The target is a bacterial acyl carrier protein.

Target sequence: MNERNNLSNTSNAANDNVVLADLGTMIREVIGEEWAEDVPIEMETSFAKDLELESIEFVALAERLKEKFGKEVDFAGWLGSMELEQILQLRVGQLVEFIVRCNSASPTA

Starting binder sequence: SFRDRLREIDEQVEREAEEFLEEYGPEAESEEEKRRLFRRFKRFAREVAEDDLRLIALIWAFARELARR

All structures and binding outcomes here are computed predictions, and none has been checked by experiment.

The first mutant, F2→R + L6→P + L55→F, paralleled the starting design in predicted binding, so the start remained the reference, the design to beat. Binder position 2 moved from target E63 to target W35, and proline gave up L6's packing on target I56 and A60. The binder's F55 kept target A76 and added G80, while its I56 and L55's other neighbour along the helix, I59, lost some packing. Gains and losses may have cancelled.

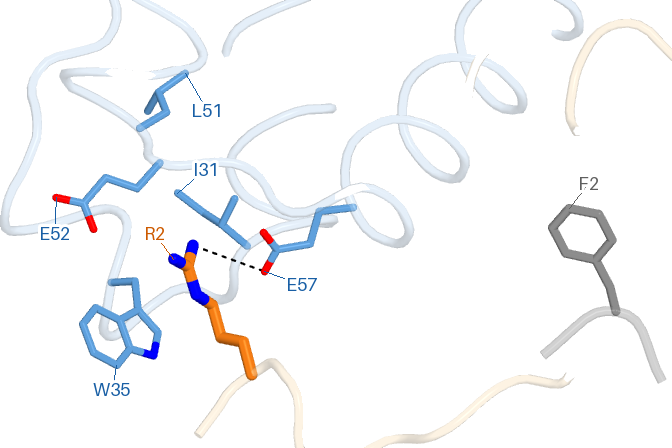
F2→R with the old binder laid onto the new pose, showing the old side chain in gray, the new in orange, and target I31, W35, L51, E52 and E57 in blue. These views use one predicted model apiece and draw its polar contacts as dashes; the text follows the consensus of the predictions, so the two can differ.

For F2→R + K42→P + D52→P, the predicted result was a large loss against the reference. Binder R2 formed salt bridges with target E63 and E67, but the prolines removed K42's hydrogen bonds to the target backbone at G80 and M82, and D52's salt bridge to target K66. Proline also lacks the amide hydrogen that holds a helix together, so distortion may have contributed.

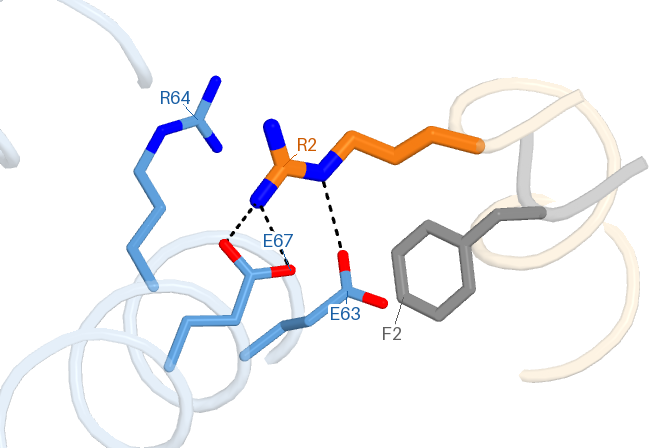
F2→R beside target E63, R64 and E67.

With F2→E + R35→E + D52→P, predicted binding moved in neither direction. Binder E2 sat near the like charge of target E63. Binder E35 traded a salt bridge with target E85 for hydrogen bonds to the backbone of target L84 and E85. Since D52→P was tolerated here, K42→P became the likelier cause of the previous loss.

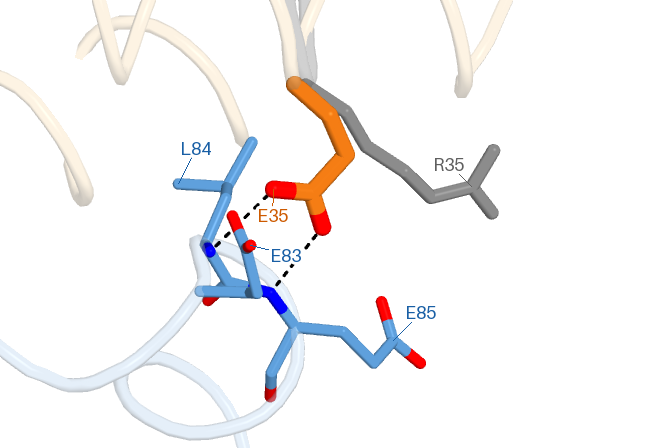
R35→E beside target E83, L84 and E85.

Bearing L6→V + F38→Q + L55→F, the binder was predicted to bind far less strongly. It could not be placed reliably on the target, leaving no new contacts to read. Edits at binder positions 6 and 55 had been tolerated before, so suspicion fell on position 38, where polar glutamine replaced a ring that had rested against target E83, L84 and I87.

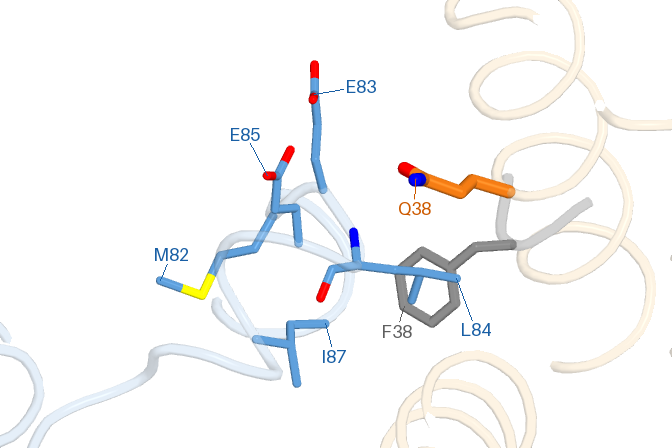
F38→Q with target M82, E83, L84, E85 and I87.

The affinity prediction for E14→D + R35→E + I59→L came back flat. Binder D14 only grazed target S55, and E35 again hydrogen-bonded to the target backbone at L84 and E85. Leucine at binder position 59 met target L79 as isoleucine had, suggesting that either branched hydrocarbon could serve there.

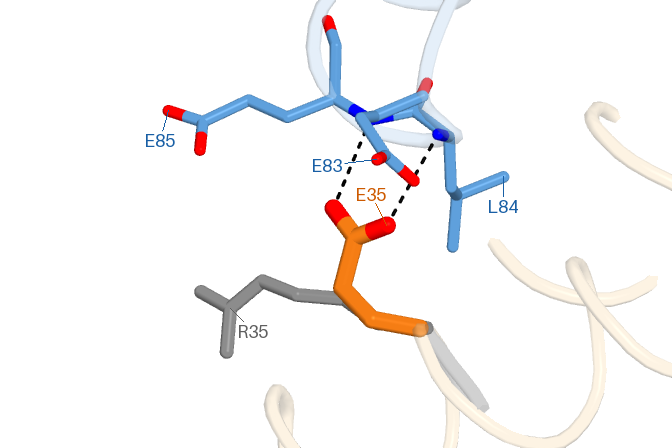
R35→E with target E83, L84 and E85.

The R35→E + I56→V mutant matched the reference in modelled binding. Valine is one carbon smaller than isoleucine, yet binder V56 still reached the hydrophobic pocket of target F58, A62, F75, A76 and L79. Binder E35 repeated its backbone hydrogen bonds, perhaps offset by repulsion from target E83 and E85.

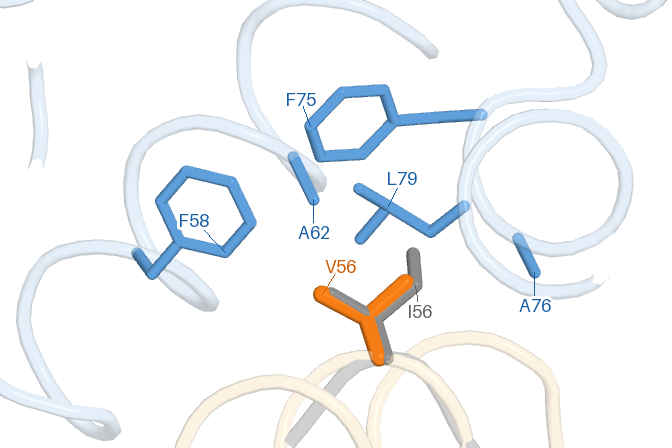
I56→V among target F58, A62, F75, A76 and L79.

When L6→P + F38→S + A63→G was examined, the prediction was a steep loss, with no trustworthy bound arrangement. Binder F38 and A63 had both leaned on target I87, and their replacements offered less nonpolar surface. Proline and glycine can also destabilize helices. A second collapse involving F38 pointed to that ring's importance, although neither mutant isolated it.

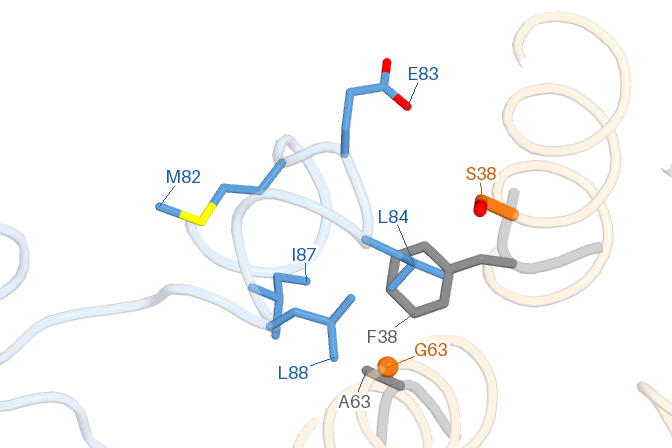
F38→S and A63→G with target M82, E83, L84, I87 and L88.

For D10→E + E14→D + R64→H, the trend in predicted binding was level. Binder position 10 lost its hydrogen bond to target S55 and approached the like charge of target E54, while binder D14 found no lasting partner. Binder position 64 exchanged a hydrogen bond to the backbone of target L53 for packing on target L88. Some pocket packing also disappeared, so the contacts did not readily explain the tie.

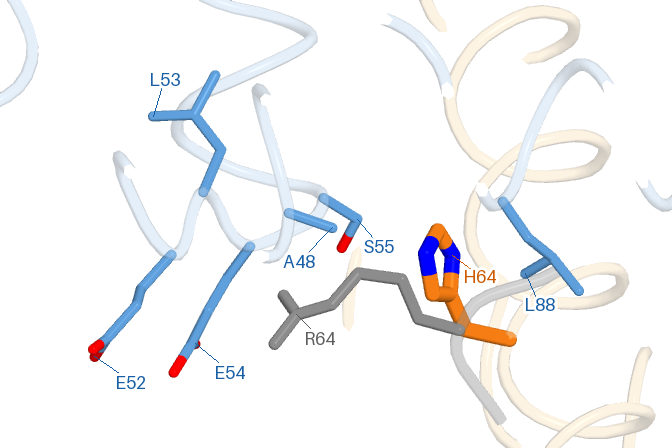
R64→H with target A48, E52, L53, E54, S55 and L88.

Carrying F2→Y + D10→A, the binder was expected to bind more strongly, and it became the reference. Tyrosine adds a hydroxyl to the ring, and binder Y2 hydrogen-bonded to target E63, where phenylalanine had only packed. Binder A10 lay against target S55 and I56, while binder E14 took over the hydrogen bond to that serine. A small, helix-friendly residue may have suited this spot better than a charge, but either edit could have supplied the gain.

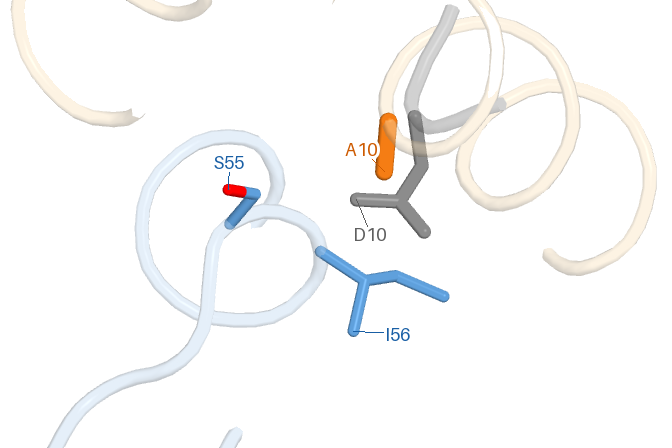
D10→A beside target S55 and I56.

Predicted affinity for R35→Y + W60→Y was down. Binder W60 had spanned target F47, A48, L53, F58 and I87. The smaller tyrosine kept the hydrogen bond to the backbone of target L53 but no longer reached target F47, A48 or I87, which suggested that filling this pocket mattered. Binder Y35 packed against target L84 in place of the salt bridge to target E85, a bridge that earlier mutants had shed without evident cost.

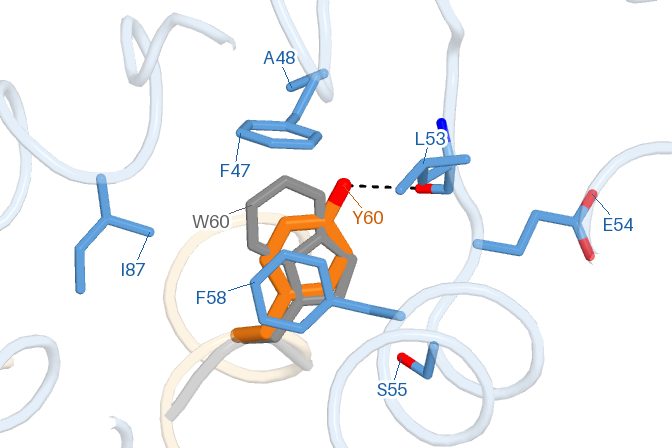
W60→Y among target F47, A48, L53, E54, S55, F58 and I87.

The K34→P + R46→M + D52→R mutant underperformed the reference in predicted binding. Binder R52 turned a like-charge pairing with target D74 into a salt bridge. However, methionine could not keep R46's hydrogen bond to the backbone of target G80, and proline at 34, hardly in contact with the target, may have strained the binder's second helix. One attractive charge pair did not carry the set.

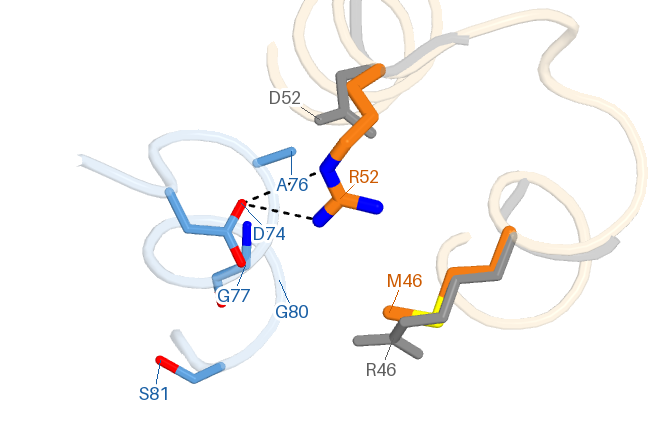
D52→R and R46→M with target D74, A76, G77, G80 and S81.

For R35→E + I56→V + A57→G, the computed result was a gain in binding, and all three edits were carried forward. Binder E35 hydrogen-bonded to the backbone of target L84 and E85, binder V56 held its pocket apart from target L79, and binder R64 gained a salt bridge to target E54. The first two edits had been neutral together on the starting design, hinting at a role for A57→G. Yet glycine, like alanine, only brushed target V59, so its own contacts offered no explanation.

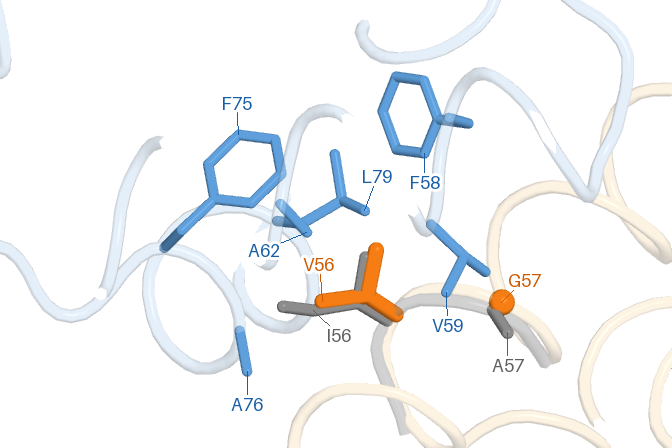
I56→V and A57→G with target F58, V59, A62, F75, A76 and L79.

With R46→M + L53→Y + L66→A, predicted binding held steady. Binder Y53 kept target A62 and E63 and swapped target V59 for K66. The binder lost its hydrogen bond from position 46 to target G80 and most of position 66's contact with target L84, while its A63 picked up target L88. Neither lost contact appeared indispensable in this combination.

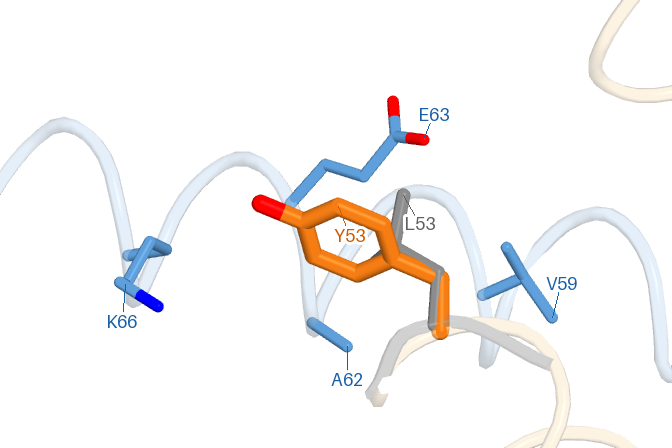
L53→Y beside target V59, A62, E63 and K66.

With A10→L + R39→K + R64→L in place, the binder was modelled as binding much more weakly. The salt bridges from binder R39 to target E83 and from binder R64 to target E54 both vanished, even though lysine preserved the charge at 39. The bulkier binder L10 kept target I56 but not S55, and nearby binder L6 and I9 lost packing. Both weaker charge pairing and crowding along the first helix were plausible causes.

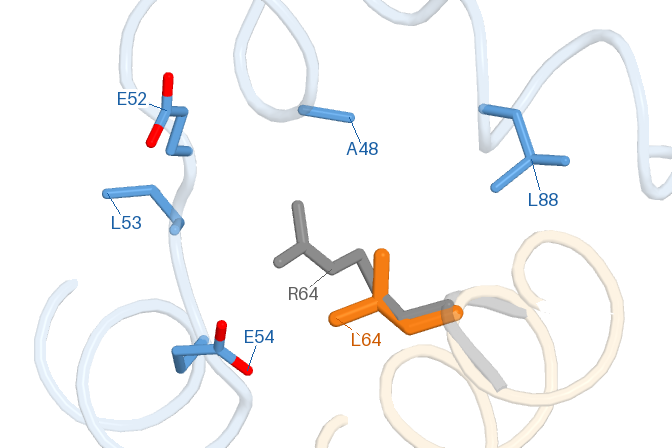
R64→L with target A48, E52, L53, E54 and L88.

The affinity prediction for Y2→R + Y24→E + I59→L was up, making this mutant the reference. Binder R2 replaced a hydrogen bond to target E63 with salt bridges to both E63 and E67, despite the nearby positive charge of target R64. Along the same helix, binder L6 gained target V59 and binder R7 gained target I56. Binder E24 made no stable contact and L59 kept target L79, so arginine's fit to the acidic patch was the most visible explanation, though it was not tested alone.

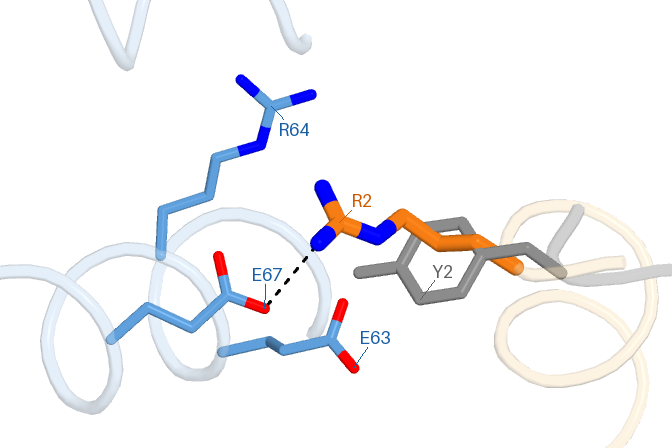
Y2→R beside target E63, R64 and E67.

The L6→D + F38→E + L53→Y mutant fell far short of the reference in predicted binding. Binder D6 put a charge against nonpolar target I56 and A60, close to the acidic target E63. Binder E38 kept only target L84 of the ring's former partners, and neighbouring binder E35 lost its hold on that leucine. Binder Y53 left target V59, as it had in a neutral mutant, so the two new carboxylates were the likelier culprits.

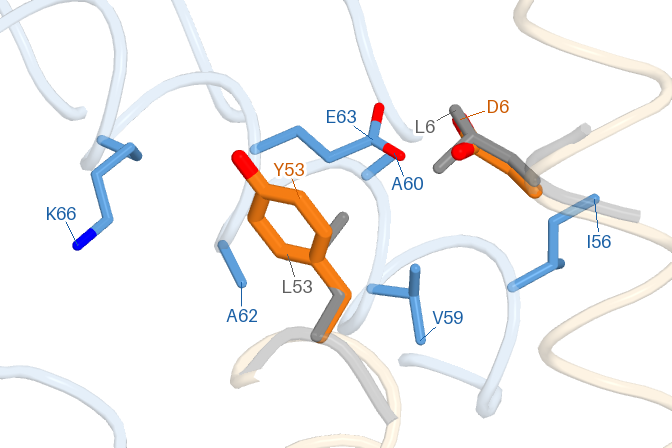
L6→D and L53→Y with target I56, V59, A60, A62, E63 and K66.

Examining R3→F + A61→V gave predicted parity with the reference. Both edits turned glancing contacts into packing, binder F3 against target I56 and binder V61 against target S55. Extra nonpolar contact at these margins seemed to add little, and the edits were not kept.

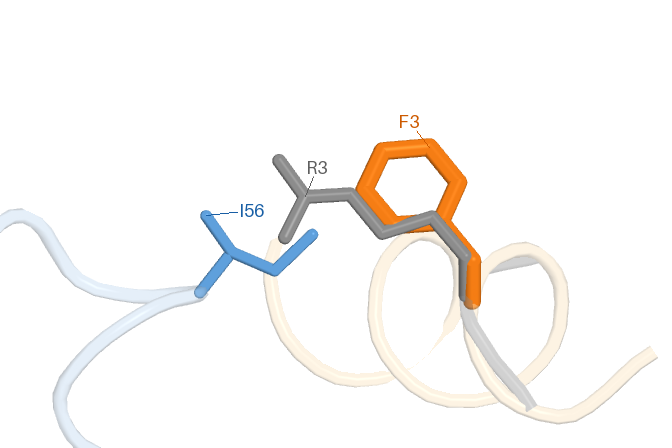
R3→F beside target I56.

For E35→R + V56→I, which restored two starting residues, modelled binding showed no clear shift, and the reference stayed. Binder R35 regained the salt bridge with target E85 at the expense of the backbone hydrogen bonds, and binder I56 reached target L79 again. This pair of exchanges had now been neutral in both directions, supporting the inference that A57→G had contributed to the earlier gain.

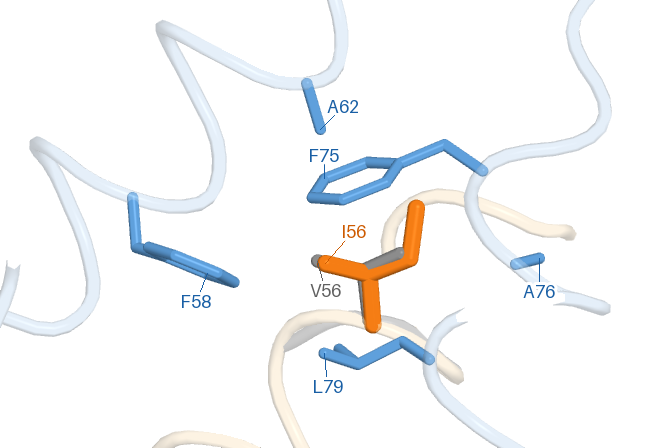
V56→I among target F58, A62, F75, A76 and L79.

Bearing R2→I + E14→L + L53→Y, the binder was predicted to hold the target far less tightly. Isoleucine at binder position 2 abandoned the salt bridges to target E63 and E67, and leucine at 14 could not hydrogen-bond to target S55. Binder positions 53 and 6 both lost target V59. Removing two polar anchors from the first helix probably loosened it, though a cost from the tyrosine could not be excluded.

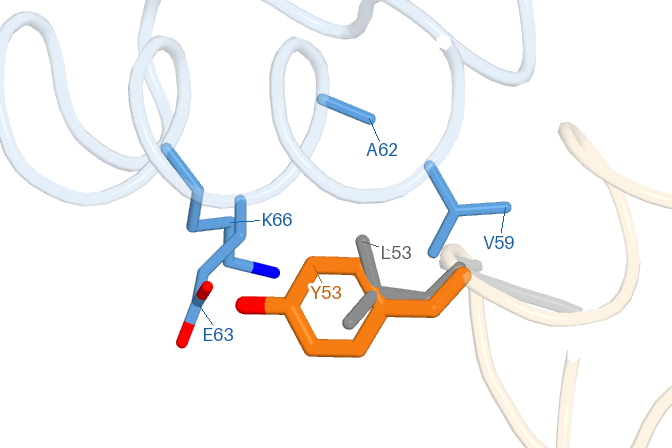
L53→Y with target V59, A62, E63 and K66.

The best design overall was the one produced by Y2→R + Y24→E + I59→L. It differed from the start by F2→R + D10→A + Y24→E + R35→E + I56→V + A57→G + I59→L, and its predicted binding was far better, with a confidently modelled interface.

Final binder sequence: SRRDRLREIAEQVEREAEEFLEEEGPEAESEEEKERLFRRFKRFAREVAEDDLRLVGLLWAFARELARR

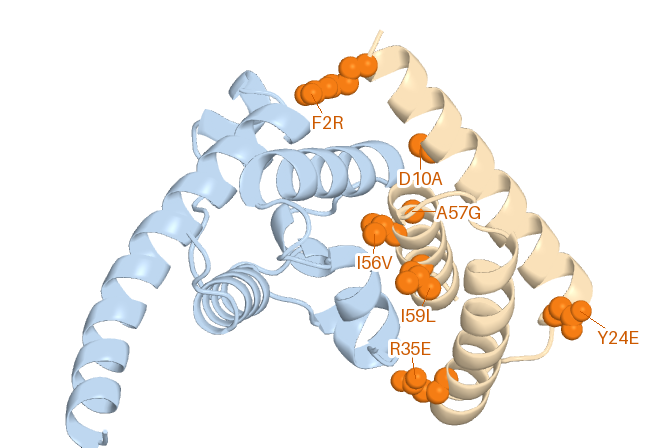
The final complex, with the target in pale blue, the binder in pale orange and the side chains that differ from the start as orange spheres.

Against this target, the predictions favored a hydrophobic centre with polar anchors around it. At the centre were binder W60, filling the pocket of target F47, A48, L53, F58 and I87, and binder F38, covering target L84 and I87. Aliphatic residues supported them: leucines at binder positions 6 and 53 around target V59, valine or isoleucine at 56 against target F58 and F75, and leucine or isoleucine at 59 against target L79.

Around that centre, the favored binder had arginine at 2 for target E63 and E67, arginine at 39 for target E83, and a small alanine at 10 with glutamate at 14 for target S55. Its K42, R46 and R64 donated hydrogen bonds to the target backbone, although the last two were replaceable in some combinations. Binder position 35 accepted glutamate or arginine, and glycine at 57 may have helped indirectly.

The predictions disfavored mutants that shrank binder W60, made position 38 polar or charged, put an acid at 6 or proline in the second helix, or stripped several polar anchors at once. Because the edits always came in groups, each of these single-position preferences remains an inference.